Designing a minibinder against a PRD domain-containing protein

The target is a PRD domain-containing protein from Bacilli, possibly a single domain of a longer chain. Its binding site is largely helical, with some contributions from loops.

The target sequence is: MDYAKLVGGVADIVKYELKIDFDIEGVHYQRFITHLKFFIQRYFDGKMINENDDGLFEQIAILYPKALAVAYKAKEYIEILYETKINKEEITYLTVHINRLMSNNNIHDKEINDNKK

The starting binder has 71 residues and four helices: SRERHERRRRISSLFREAFGNEEKFALLRNFVREAEEKGEEITEKQWEDLFRSVGVKNEEDIKLLVDLFAN

Backbone model:
Amino acid sequence: MDYAKLVGGVADIVKYELKIDFDIEGVHYQRFITHLKFFIQRYFDGKMINENDDGLFEQIAILYPKALAVAYKAKEYIEILYETKINKEEITYLTVHINRLMSNNNIHDKEINDNKK
Amino acid sequence: SRERHERRRRISSLFREAFGNEEKFALLRNFVREAEEKGEEITEKQWEDLFRSVGVKNEEDIKLLVDLFAN
């Protein structure tokens, strides 16, 4: 699977998990895609091998639990297709980018209650 | 790049200093949750004000933290 297909596959996971009706021409979606492209580039550059536990992950997990859950779905997808693991630092930053996309689309209010059927 | 790596290390250090205290972290969490409840986006200015209120004074450091959450 090449770089462009992995970017697209992760974007599809995010869309599905968040139930976003894509405004793919919108600035918020394009900003997320730009961050995702850099994330995937670092992945193929082998820059995600080091495990770092710097405390930011734990705090971000408390702040943005739903975005973290979506980031973990992306992590699992990538790691199933490739054997290289994605460290906690990179999952933390992916989580923050997903949360920004969620906030721009007002998704977090559903997740607070969270038994949405 | 090495500059991205250094920036991330600085962000982690700043976050630990500012929000390693449970009371200050609770301020951050409540700030985020209140905006979510109102359906409002937190502006860069609002982020800056929060980071100053918990003791971050260096303008470069404030910019790093704002970039994390707003960009």
């Amino acid at each position: 699977m090449d770089y462009a297909k992995l970017v697209g596959g992760v974007a599809d996971i995010v869309k599905y998990e968040l139930k976003i009706d894509f405004d793919i021409e919108g600035v918020h979606y394009q900003r997320f895609i730009t961050h995702l492209k850099f994330f995937i580039q670092r992945y193929f550059d082998g820059k995600m091998i080091n495990e770092n536990d710097d405390g930011l992950f734990e705090q971000i997990a408390i702040l943005y639990p739903k975005a973290l859950a979506v980031a973990y779905k992306a992590k699992e997808y990538i790691e199933i297709l490739y054997e290289t693991k994605i460290n906690k630092e990179e999952i933390t930053y992916l989580t923050v980018h997903i949360n920004r996309l969620m906030s721009n689309n007002n998704i977090h209010d559903k997740e607070i209650n969270d038994n949405k059927k | 790049s090495r500059e991205r790596h250094e920036r991330r290390r600085r962000i982690s250090s700043l976050f630990r200093e500012a929000f390693g205290n449970e009371e200050k972290f609770a301020l951050l969490r409540n700030f985020v949750r209140e905006a979510e409840e109102k359906g409002e986006e937190i502006t860069e200015k609002q982020w800056e004000d929060l980071f100053r209120s918990v003791g971050v004074k260096n303008e470069e450091d404030i910019k790093l933290l704002v970039d994390l959450f707003a960009n």

The target's site combines a hydrophobic patch (Leu56, Ile60, Ile62, Leu63, Tyr64, Tyr93, Val96) with charged residues including Arg42, Glu89, Glu90 and Arg100. All structures and rankings here come from prediction, and none is an experimental measurement. Each mutant is compared with the parent, the best design so far, and every mutation is in the binder.

The mutant L28A+E36Q ranks far worse. In helix 2 of the parent, Leu28 rests on target Leu63 and Glu36 on target His108. The mutant docks differently, with Ala28 against target Ile80 and Gln36 hydrogen-bonded to the backbone of target Leu81. Shortening the leucine may weaken a hydrophobic anchor.

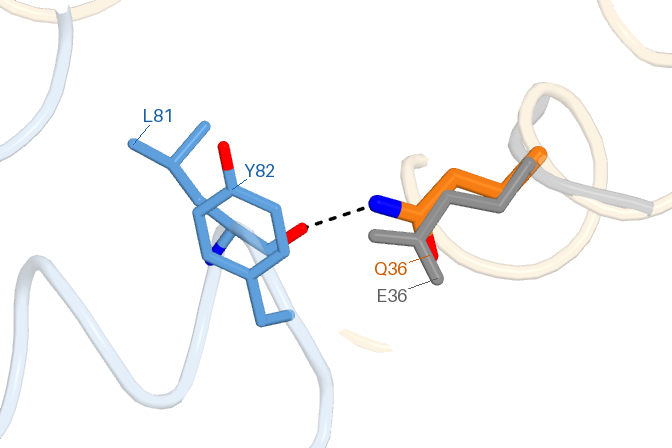
E36Q near target Leu81 and Tyr82, with the old binder overlaid on the new pose, old side chain gray, new orange and target blue. Here and below, any dashes link polar atoms that lie close in one sampled model; the discussion ignores those that don't recur across predictions.

A26S+L50F+L68F+F69L ranks better and becomes the parent. Positions 26 and 50 make no steady target contact before or after. In helix 4, Leu68 touches target Tyr93 and Val96, while the larger Phe68 also reaches Leu56 and Ile60, plausibly filling the patch more completely. Leu69 only grazes target Ile60 and Tyr64, where Phe69 packed. The gain comes despite lost polar contacts from binder Arg9 and Ser12.

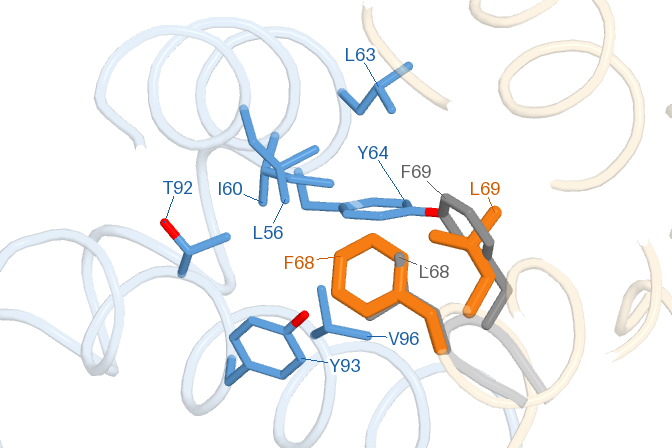
L68F and F69L among target Leu56, Ile60, Tyr64, Tyr93 and Val96.

With S12I+E36N, the ranking is far worse. In helix 1, Ile12 packs on target Gly55 and Leu56, improving on serine's faint contact, but Asn36 only brushes target His108. The binder also loses hydrogen bonds from Phe19 to target Gln59 and from Arg33 to the backbone of target Ile62, which may outweigh the added packing.

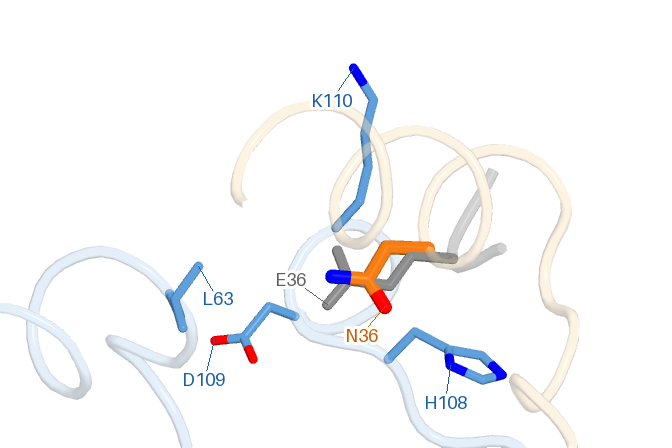
E36N beside target His108, Asp109 and Lys110.

F15L+R29V+R33W+E41P also ranks far worse, and no reliable binding arrangement emerges. In the parent, Phe15 contacts target Leu56, Arg29 lies on Leu63, Arg33 bonds to the backbone of Ile62 and Leu63, and Glu41 bonds to Asn104. Tryptophan and proline cannot reproduce those polar side chains, though no single mutation can be blamed.

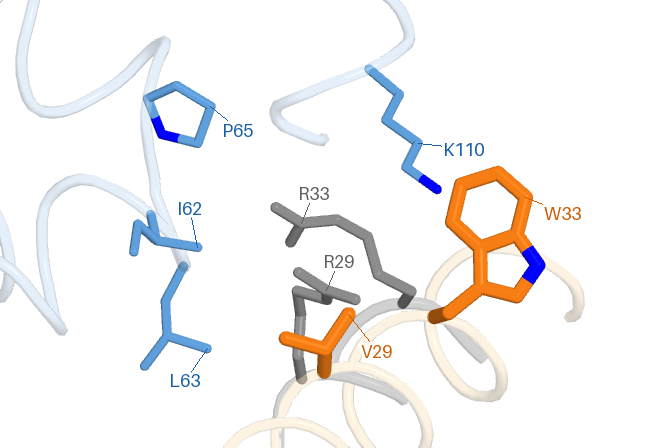
R33W and R29V overlaid on the parent's pose, near target Ile62, Leu63 and Pro65.

F15L+R29V+E36D+E40D ranks far worse, with the binder docked another way. Leu15 leaves target Leu56 for Glu58, Gln59 and Ile62, and Val29 leaves target Leu63 for Leu68 and Tyr72. Asp36 pairs with target Lys66, while position 40, in a loop, loses its faint contact with target His108. The smaller side chains at 15 and 29 may hold the patch less well.

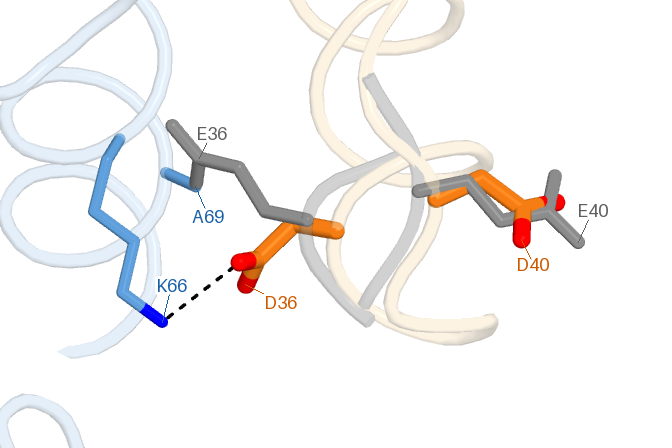
E36D and E40D with target Lys66 and Ala69, the old binder overlaid on the new pose.

E36Y+F68Y ranks far worse and leaves the pose uncertain. Tyrosine replaces the acid beside target His108 with a bulky ring. At 68 it adds a hydroxyl to a ring surrounded by target Leu56, Ile60, Tyr93 and Val96, and burying an unpaired hydroxyl there could be costly.

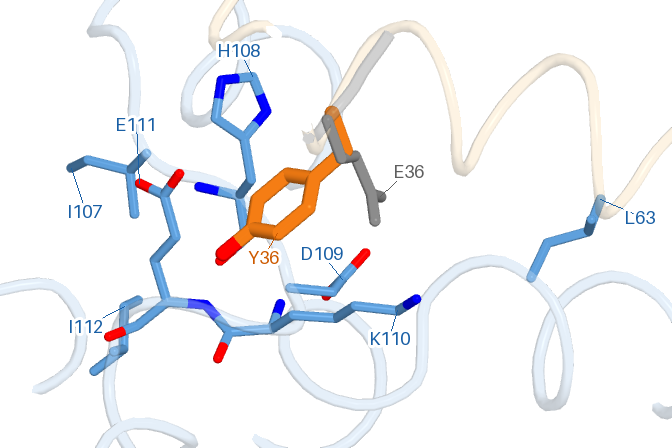
E36Y overlaid on the parent's pose, near target His108, Asp109 and Lys110.

For F15W+F25Y+L28A+R33Y, the result is again a far worse ranking, without a dependable pose. The parent's Phe15 meets target Leu56, while Phe25, Leu28 and Arg33 converge on target Leu63. Enlarging two rings, trimming the leucine and replacing a backbone-binding arginine probably spoils the fit.

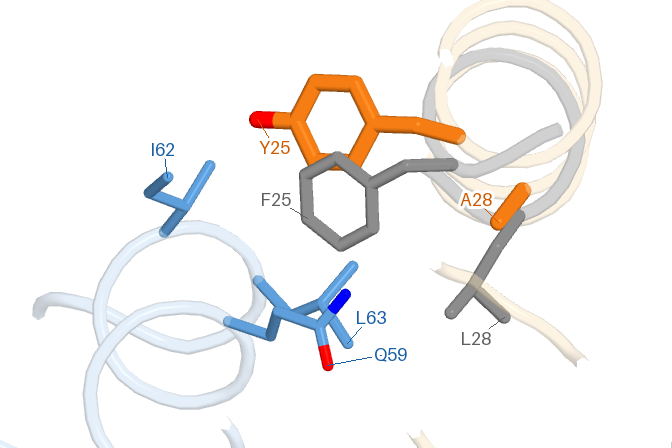
F25Y and L28A overlaid on the parent's pose, beside target Gln59, Ile62 and Leu63.

E36D+E40H ranks about the same, so the parent stays. Asp36 keeps the contact with target His108 and adds hydrogen bonds to it and to the backbone of Asp109 and Lys110, though it remains near Asp109's negative charge. His40, like Glu40, hardly reaches the target. Aspartate at 36 can thus be tolerated, but its extra bonds bring no evident gain.

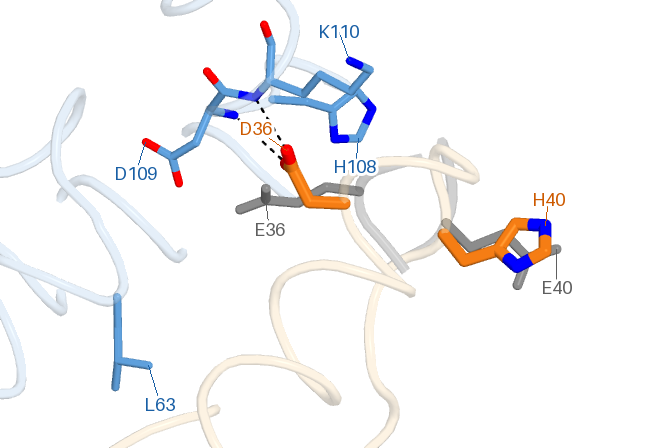
E36D and E40H near target His108, Asp109 and Lys110.

F68L+L69F ranks worse. It restores the starting pair in helix 4 while keeping Ser26 and Phe50. Leu68 retains target Leu56 and Tyr93 but loses Ile60 and Val96, and Phe69 packs on target Ile60, Leu63 and Tyr64. The ring therefore appears more useful at 68 than at 69.

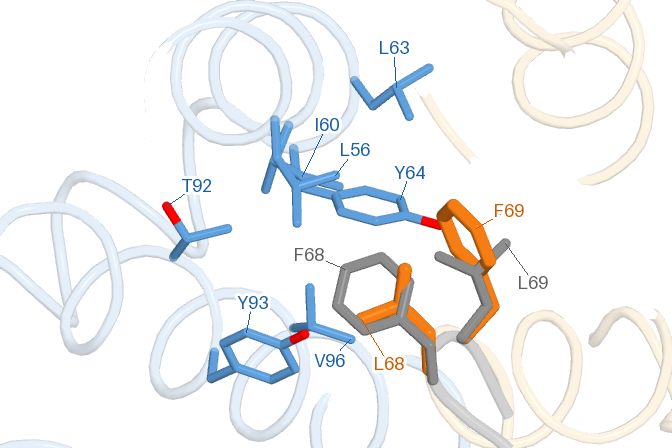
F68L and L69F among target Leu56, Ile60, Tyr64, Tyr93 and Val96.

The mutant I11S+L28Y ranks far worse and has no convincing pose. The parent's Ile11 lightly touches target Leu56 and Tyr93, and Leu28 sits on target Leu63. Serine removes hydrophobic surface from helix 1, while tyrosine may crowd helix 2.

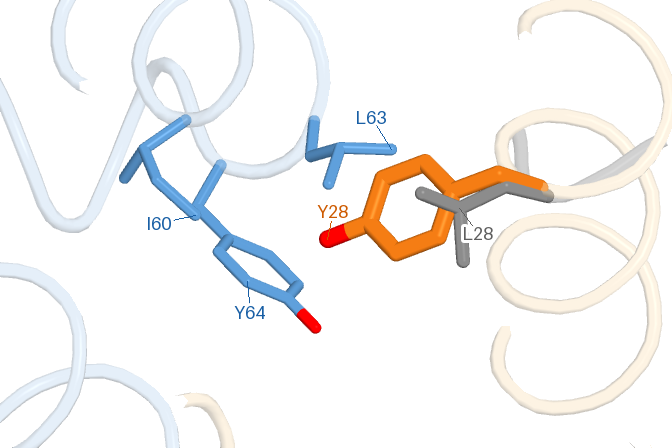
L28Y overlaid on the parent's pose, near target Ile60, Leu63 and Tyr64.

R4D+L69F ranks level with the parent and is not kept. Arg4, in helix 1, lies against the like-charged target Arg42, whereas Asp4 makes no steady contact. Phe69 packs on target Leu63 and Tyr64, and binder Arg9 regains its salt bridge to target Glu89. Unless the mutations offset each other, phenylalanine at 69 is acceptable, suggesting that the previous helix 4 swap suffered from losing Phe68.

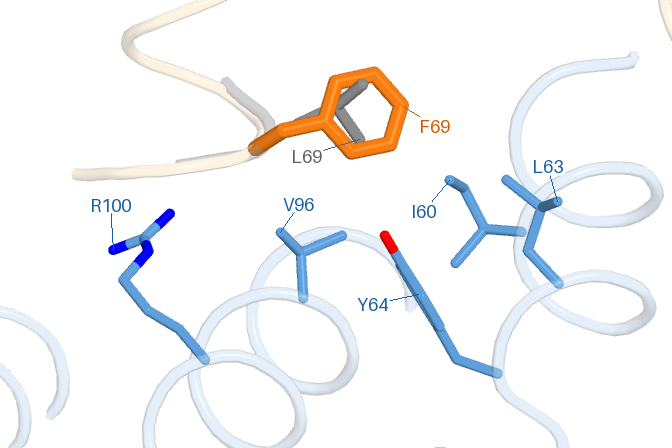
L69F beside target Leu63, Tyr64 and Arg100.

F25M+R33P ranks far worse, with no pose that can be trusted. Methionine replaces a ring spanning target Gln59, Ile62 and Leu63. Proline removes the arginine's bonds to the target backbone and, lacking an amide hydrogen, may also distort helix 2.

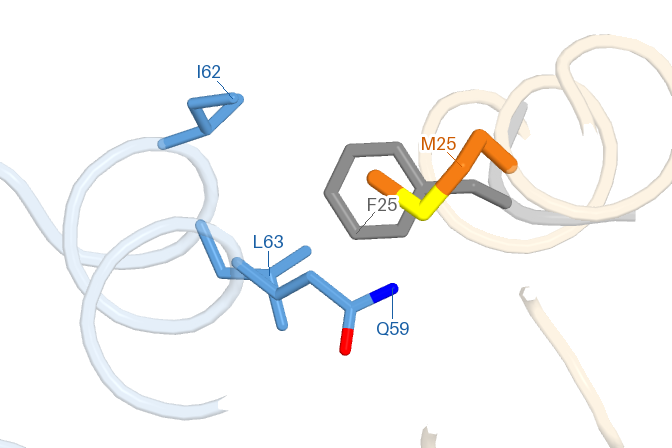
F25M overlaid on the parent's pose, beside target Gln59, Ile62 and Leu63.

R4E+R33K ranks better and is carried forward as the parent. Glu4 packs on target Ile49 instead of facing Arg42, and binder Arg8, Arg9 and Ser12 gain contacts with the target loop at Ile49, Glu51 and Asn52. Lys33 gives up the backbone bonds and sits near target Lys116, so its contacts do not explain the gain. Better seating of helix 1 is a plausible cause. Charge relief alone may not suffice, since the Asp4 mutant did not improve.

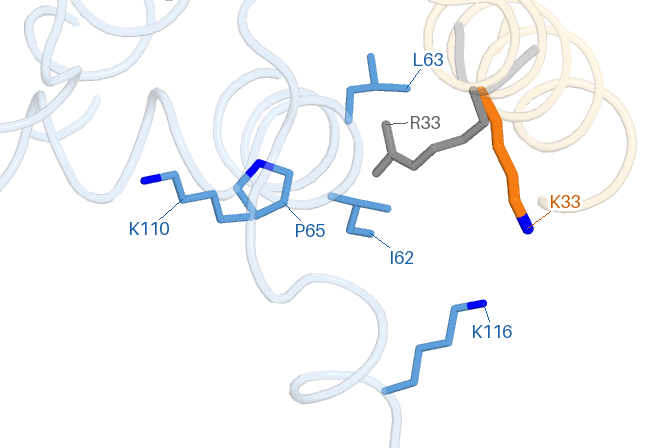
R33K with target Ile62, Leu63 and Lys116.

F19Y+V32A ranks far worse, and its placement is unreliable. The parent's Phe19 bonds to target Gln59 through its backbone, which tyrosine could also do. Val32 packs on target Leu63 and Tyr64, where alanine would probably leave a gap.

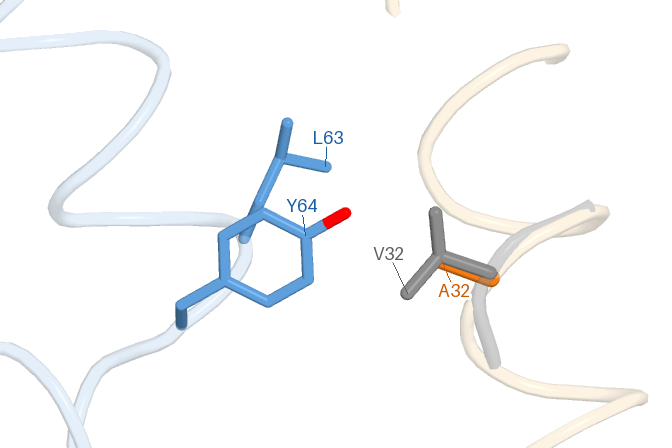
V32A overlaid on the parent's pose, next to target Leu63 and Tyr64.

With R8S+S12E+F25W+A70E, the design ranks far worse and finds no credible pose. Serine cannot keep Arg8's salt bridges to target Glu89 and Glu90. Glu12 puts charge where serine meets target Asn52, Trp25 enlarges the ring on target Leu63, and Glu70 replaces an alanine whose backbone bonds to target Arg100. Their separate costs are unknown.

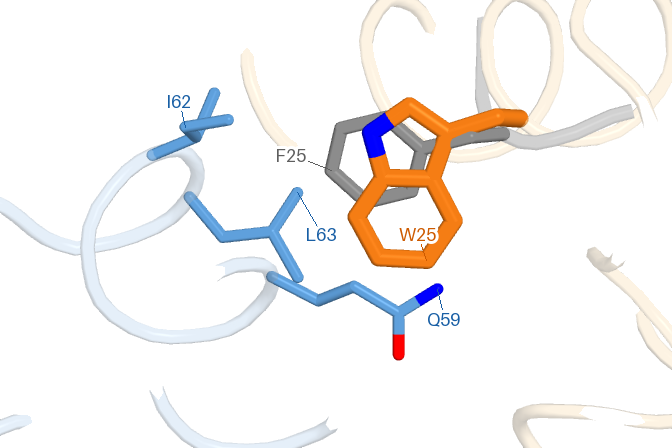
F25W overlaid on the parent's pose, beside target Gln59, Ile62 and Leu63.

R7I+F15Y+L69V+A70S ranks far worse, again with an uncertain pose. In the parent, Arg7 and Leu69 touch the target only lightly, and Ala70 binds through its backbone. Tyr15 would bring a hydroxyl toward target Leu56, and valine favors helices less than leucine, but the contacts do not settle the cause.

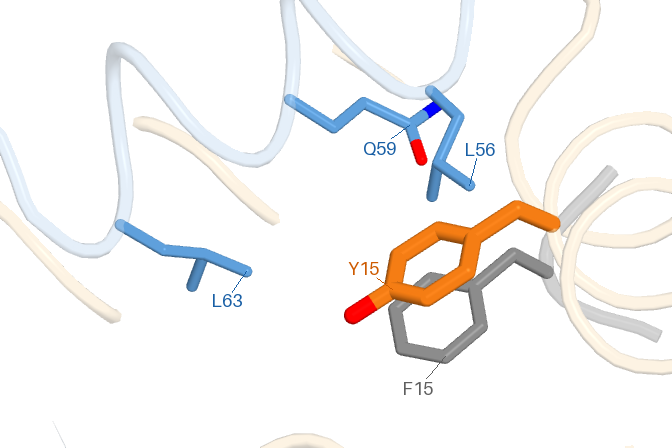
F15Y near target Leu56, Gln59 and Leu63.

The best design carries R4E+A26S+R33K+L50F+L68F+F69L and ranks far better than the start, with a confidently predicted interface: SREEHERRRRISSLFREAFGNEEKFSLLRNFVKEAEEKGEEITEKQWEDFFRSVGVKNEEDIKLLVDFLAN

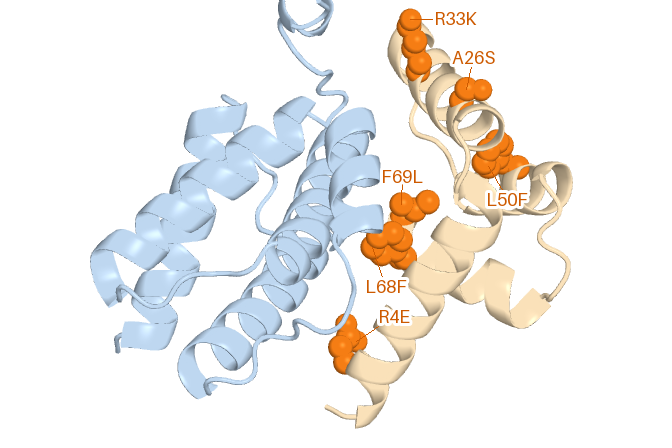
The final complex, target pale blue and binder pale orange, with side chains that differ from the start as orange spheres.

The predictions favor close hydrophobic coverage of this target. The clearest preference is phenylalanine at binder position 68, spanning target Leu56, Ile60, Tyr93 and Val96, while 69 appears to accept leucine or phenylalanine. Binder Phe15 covers target Leu56, and binder Phe25, Leu28, Arg29 and Val32 gather around target Leu63.

Around this patch, the favored design pairs binder Arg8 with target Glu89 and Glu90, Arg9 with target Glu51, and Glu41 with target Arg100. It places glutamate at binder position 4 against target Ile49, and an acid at 36 beside target His108. The predictions argue against shrinking the side chains on the patch, enlarging its rings or giving them hydroxyls, and putting proline in helix 2. Those warnings come from combined mutations, so each is tentative for any one position.